Designing a nanobody against a Brachybacterium phage protein

Our target is a phage protein from Brachybacterium, or possibly one domain of it. The site is largely helical, with acidic and hydrophobic side chains lying close together. All the structures and binding effects you will meet here are computed, and none has been measured.

The target sequence: MSKKNNRKRYRLEEVRPAYEEAVGTEGGTVEFEGKNEKVYTFPHPLFMNDEQQEAMDDASSKYEICEVLLGDQYEEFVADGNSLDDLGMLFGVISRESQEKAQKVRLTRH

The starting nanobody: QVQLVESGGGLVQPGGSLRLSCAASRSLFGINRVGWYRQAPGKERESVASHILPIIRRYADSVKGRFTISRDNAKNTVYLQMNSLKPEDTAVYYCTTLEVSGLERSWGQGTQVTVSS

We number sequentially along each chain, without an antibody numbering scheme. At the start, the binder's R33, Y37, S50 and R58 converge on the target's D57, while CDR3 lies against the target's I65, G88 and F91. Each round alters the binder and compares it with the best design so far, which we call the reference.

Round 1. Were the binder to take on R58H, the predicted result would be a loss of binding. This CDR2 arginine forms salt bridges with the target's D50 and D57, hydrogen-bonds to the D50 backbone, and rests against Q53 and E54. Histidine is shorter and mostly uncharged, so it presumably cannot serve those acids. The variant has no reliable placement on the target.

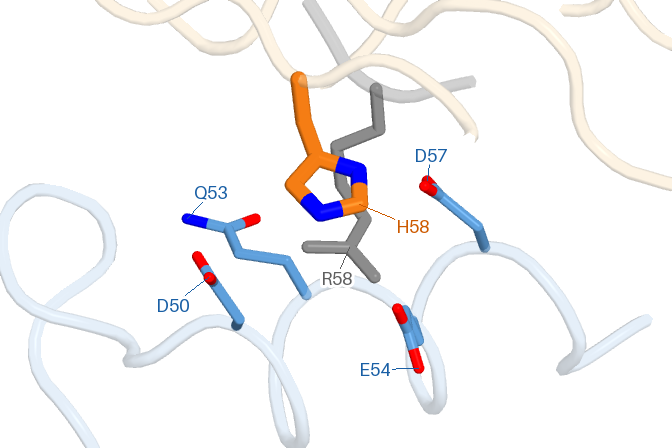
R58H beside the target's D50, Q53, E54 and D57, with the old side chain gray, the new one orange and target residues blue. In every panel, a dashed line is a polar contact in that particular model; the description keeps to bonds found in a majority of the models.

Round 2. If G30S/L98D goes ahead, the reference is expected to remain the better binder. G30, in CDR1, has no lasting contact, while L98, in CDR3, leans on the target's I65. The variant's position is uncertain. Putting a charge against isoleucine is the likelier culprit, but this round cannot separate the changes.

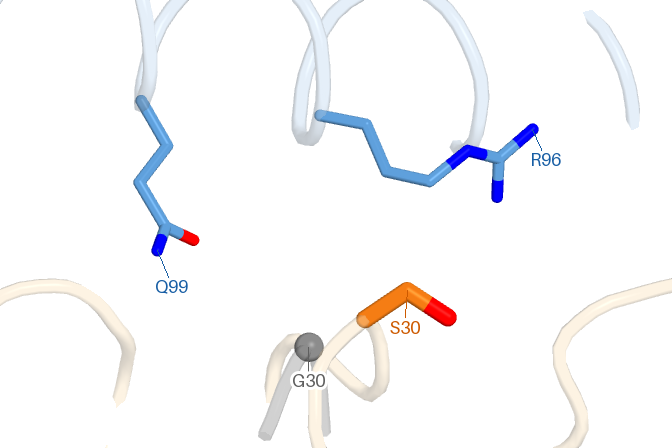
G30S with the target's R96 and Q99.

Round 3. Per the model, G30R/R58S probably impairs recognition severely. No dependable complex emerges. Serine lacks the reach and charge for the salt bridges at binder position 58, though the new CDR1 arginine may share the blame.

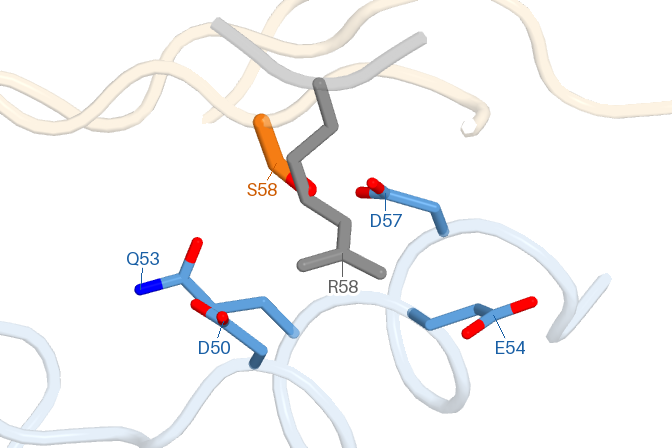
R58S with the target's D50, Q53, E54 and D57.

Round 4. With R58T, the predicted result is a large loss of binding. Threonine can hydrogen-bond, but it is short and neutral, and the binder finds no convincing placement. Polarity alone seems insufficient facing the target's D50 and D57.

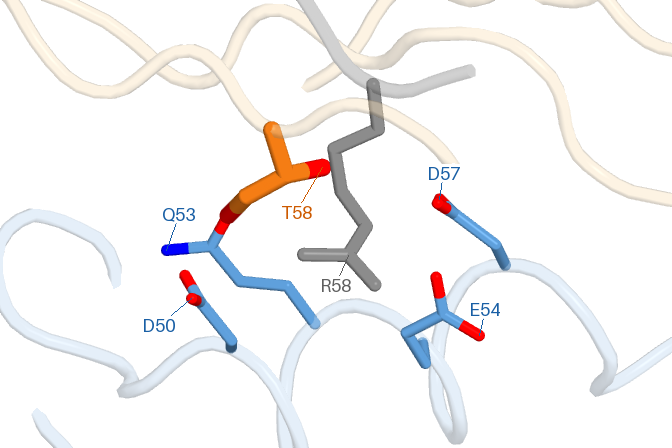
R58T with the target's D50, Q53, E54 and D57.

Round 5. If we make R58G, the reference is computed to be by far the better binder. Glycine removes the side chain altogether, and the binding arrangement is again unresolved. Together, these replacements suggest that the acidic patch needs arginine's long, positively charged arm.

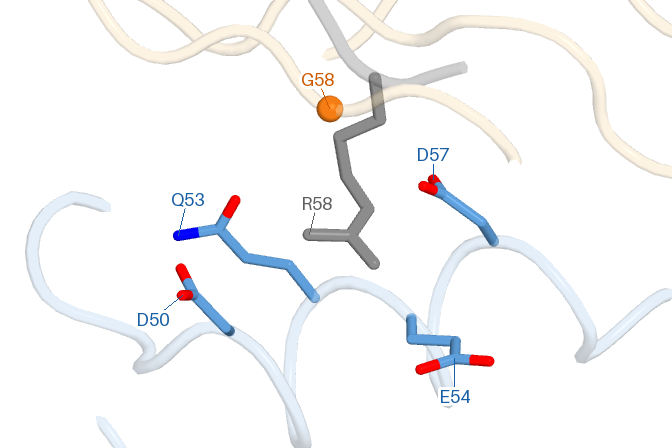
R58G with the target's D50, Q53, E54 and D57.

Round 6. In the model, R33K probably damages recognition badly. This CDR1 arginine pairs with the target's D57, hydrogen-bonds to the side chain and backbone of Q53, and touches M56. Lysine keeps the charge, yet yields no trustworthy complex. We can infer that arginine's flat guanidinium group matters, since it can donate hydrogen bonds in several directions at once.

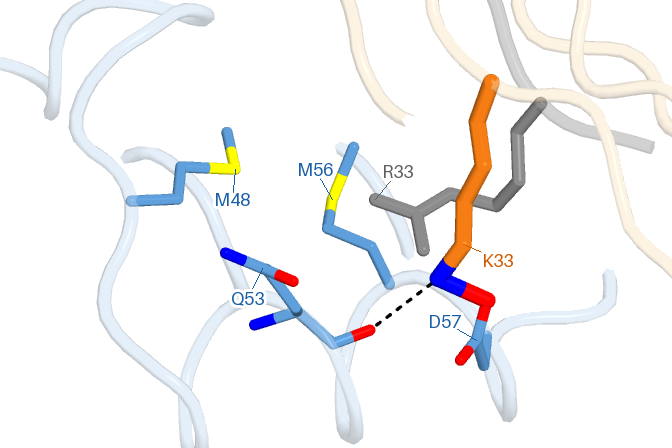
R33K with the target's M48, Q53, M56 and D57.

Round 7. Were the binder to take on S101T, we would predict essentially no change in binding. This CDR3 serine only grazes the target's G88, M89 and G92. Threonine hydrogen-bonds to the target's R96, and the binder's E104 gains a salt bridge with the target's K62. Such bonds may be too exposed to water to add much, and we keep the reference.

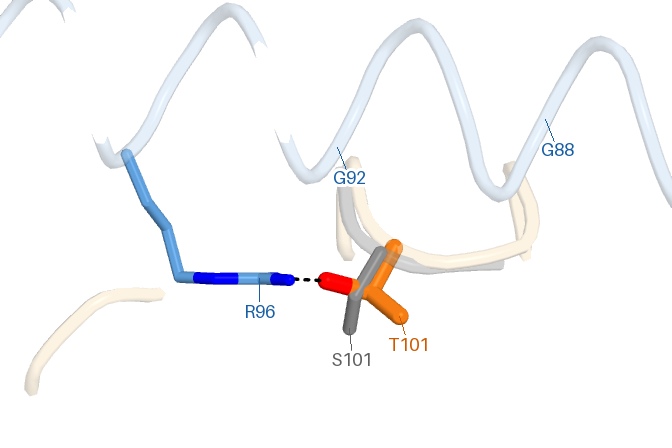
S101T with the target's G88, G92 and R96.

Round 8. If S50A/R58Y goes ahead, the reference should bind far better, by the model's estimate. In CDR2, alanine removes the hydroxyl that bonds to the target's D57, and tyrosine offers bulk without arginine's charge. The complex is poorly defined. Both changes plausibly weaken the same polar network, so we cannot assign S50A a cost of its own.

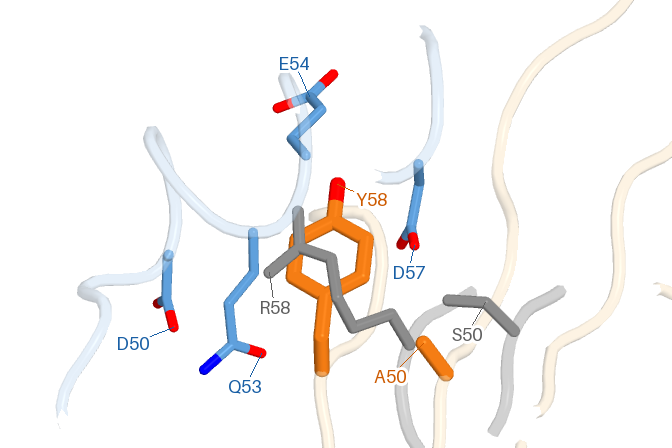
S50A/R58Y with the target's D50, Q53, E54 and D57.

Round 9. Per the model, L98D/S101V probably impairs recognition greatly. Aspartate again replaces the leucine touching the target's I65, valine replaces a serine with only glancing contacts, and no reliable placement results. Suspicion falls on L98D, which is shared with round 2, although it has not been tried alone.

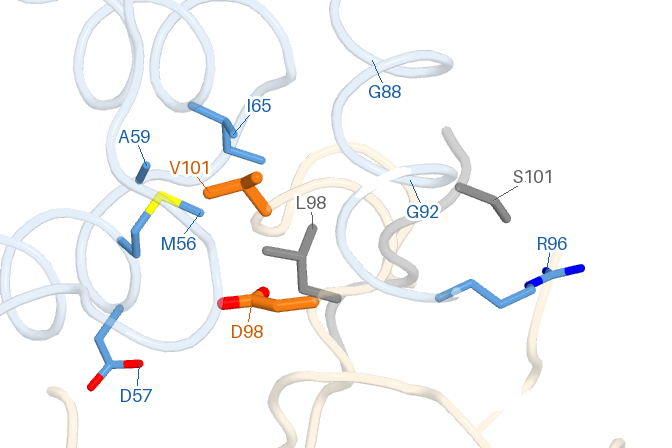
L98D/S101V laid onto the earlier design's pose, with the target's M56, D57, A59, I65, G88, G92 and R96.

Round 10. With G102P, the prediction is that binding stays about the same. This CDR3 glycine just brushes the target's K62, and proline makes no persistent contact. Elsewhere, the binder's N32 and Y37 gain hydrogen bonds to the target's Q99 and D58 backbone, respectively. The loop apparently tolerates stiffening without profiting from it, so the reference stands.

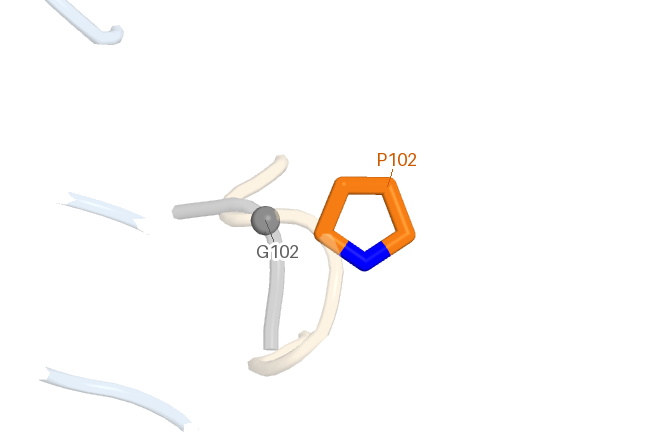
G102P, with no target residue close enough to be drawn.

Round 11. If we introduce L103R, the reference is predicted to be much the stronger binder. This CDR3 leucine sits against the target's I65, G88 and F91, and with arginine the model cannot settle on a complex. A positive charge probably suits this greasy surface poorly, especially near the target's K62.

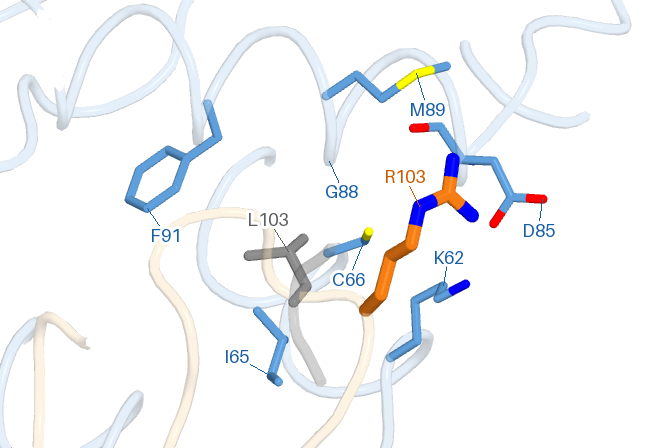
L103R laid onto the earlier design's pose, with the target's K62, I65, C66, D85, G88, M89 and F91.

Round 12. Per the model, L103Y probably enhances recognition. Tyrosine keeps leucine's contacts with the target's I65 and G88, gives up F91, and reaches K62, C66 and L84. It also hydrogen-bonds to the backbone of L84 and G88, so a nonpolar ring with an uncharged polar tip seems well matched here. Elsewhere, the binder's P54, I55 and Y37 engage the target's Q99, L46 and D58, respectively, while the binder's R58 loses touch with the target's E54. This variant becomes the reference.

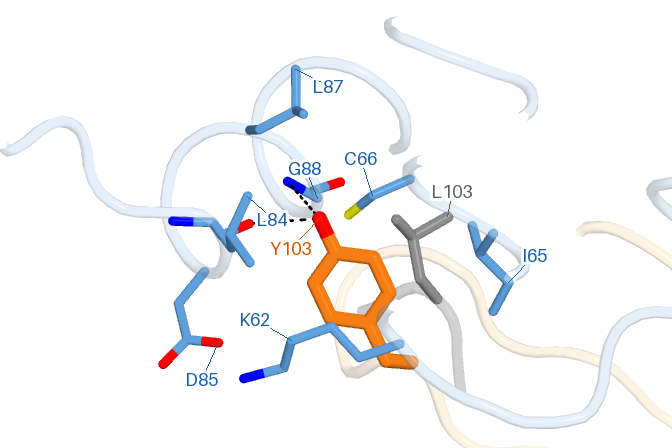
L103Y with the target's K62, I65, C66, L84, D85, L87 and G88.

Round 13. Were the binder to take on L98G, the computed result would be a large loss of binding. Glycine has nothing to lay against the target's I65 and may also loosen CDR3. The placement becomes doubtful. As with the aspartate variants, the simplest reading is that this position needs its hydrophobic side chain.

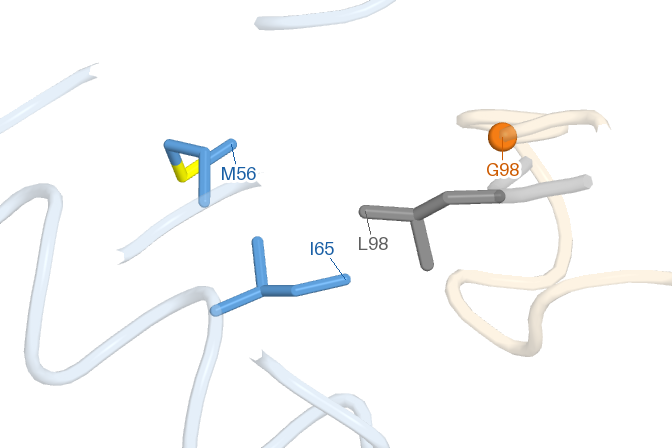
L98G with the target's M56 and I65.

Round 14. If V100M goes ahead, the reference is expected to be outperformed as a binder. In the reference, this CDR3 valine contacts only the target's F91. Methionine retains that and extends to M56, I65 and G88, so its long, flexible chain probably fills the hydrophobic patch more fully. In CDR2, the binder's L53, P54 and I55 also gain contacts with the target's S95, P45 and A102, respectively. We carry V100M forward alongside L103Y.

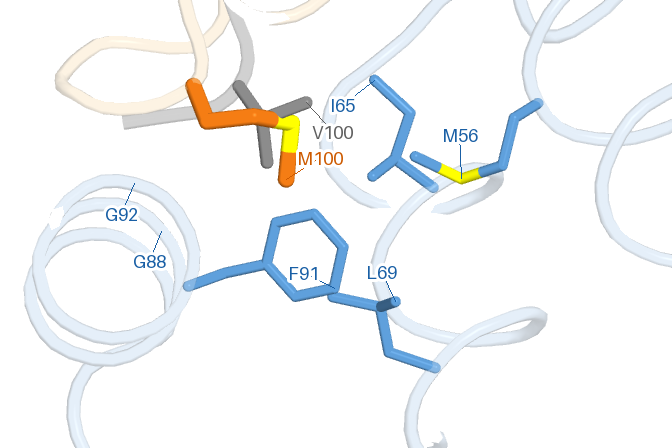
V100M with the target's M56, I65, L69, G88, F91 and G92.

Round 15. In the model, N32Y/I56N probably improves recognition. In CDR1, position 32 trades a hydrogen bond with the target's S95 for ring contacts with M56 and F91. In CDR2, position 56 makes the opposite trade, from nonpolar contact with the target's L46 to a hydrogen bond with its backbone, which a loop can leave accessible. Either or both could explain the gain, and both enter the reference.

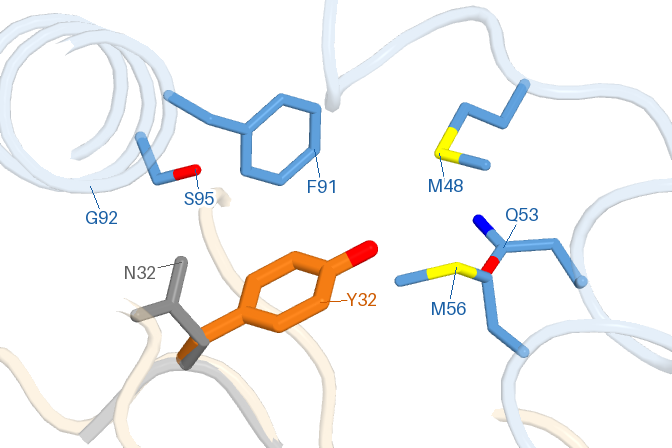
N32Y with the target's M48, Q53, M56, F91, G92 and S95.

Round 16. With G30S alone, we predict no real change in binding. Serine turns a fleeting touch on the target's R96 into a steadier contact, apparently of little value, and the reference stays. This points further toward L98D as the trouble in round 2, although the surrounding design now differs.

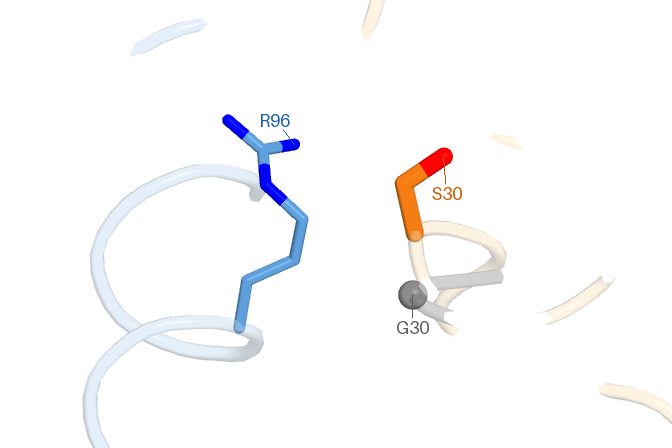
G30S with the target's R96.

Round 17. If S101V goes ahead, the reference is predicted to be matched as a binder. Serine skims the target's G88 and M89, whereas valine settles against M89, and the binder's S47 gains a hydrogen bond to the target's D57. As with threonine, the added contacts bring no clear benefit, so we keep serine. This again implicates L98D in round 9, with the same caveat.

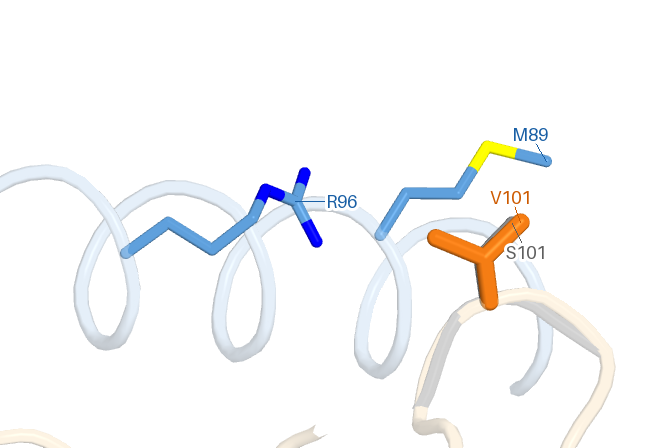
S101V with the target's M89 and R96.

The best design overall carries N32Y/I56N/V100M/L103Y. It is predicted to bind far better than the starting nanobody, and its interface is modelled with confidence.

Its sequence: QVQLVESGGGLVQPGGSLRLSCAASRSLFGIYRVGWYRQAPGKERESVASHILPINRRYADSVKGRFTISRDNAKNTVYLQMNSLKPEDTAVYYCTTLEMSGYERSWGQGTQVTVSS

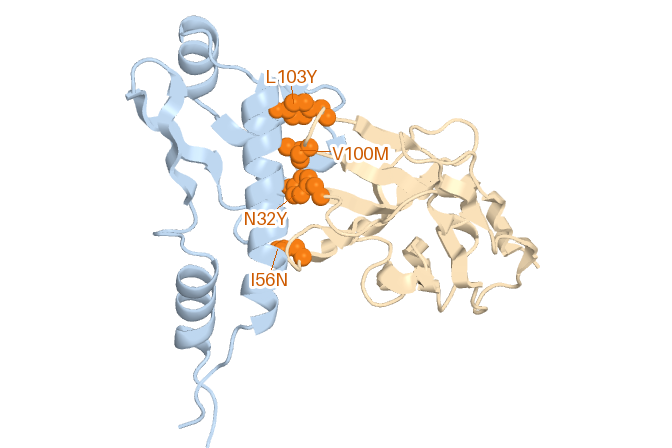
The whole final complex, with the target pale blue, the binder pale orange and side chains that differ from the start as orange spheres.

So what does this target want? At its acidic patch, the predictions favor arginine at binder positions 33 and 58, which finally pair with the target's D57 and D50, respectively. The binder's Y37 and S50 add hydrogen bonds to the target's D57.

Across the hydrophobic surface around the target's M56, I65, G88 and F91, they favor leucine at binder position 98, methionine at 100, and tyrosine at 103, where it can also reach backbone groups. They favor the binder's Y32 and N56 as a pair, while its L53, P54 and I55 extend the interface toward the target's L46 and Q99.

They argue against replacing either arginine, even with lysine at 33, against stripping the side chain from 98, and against charge at 103 and probably 98. The modest substitutions tried singly at binder positions 30, 101 and 102 make little predicted difference.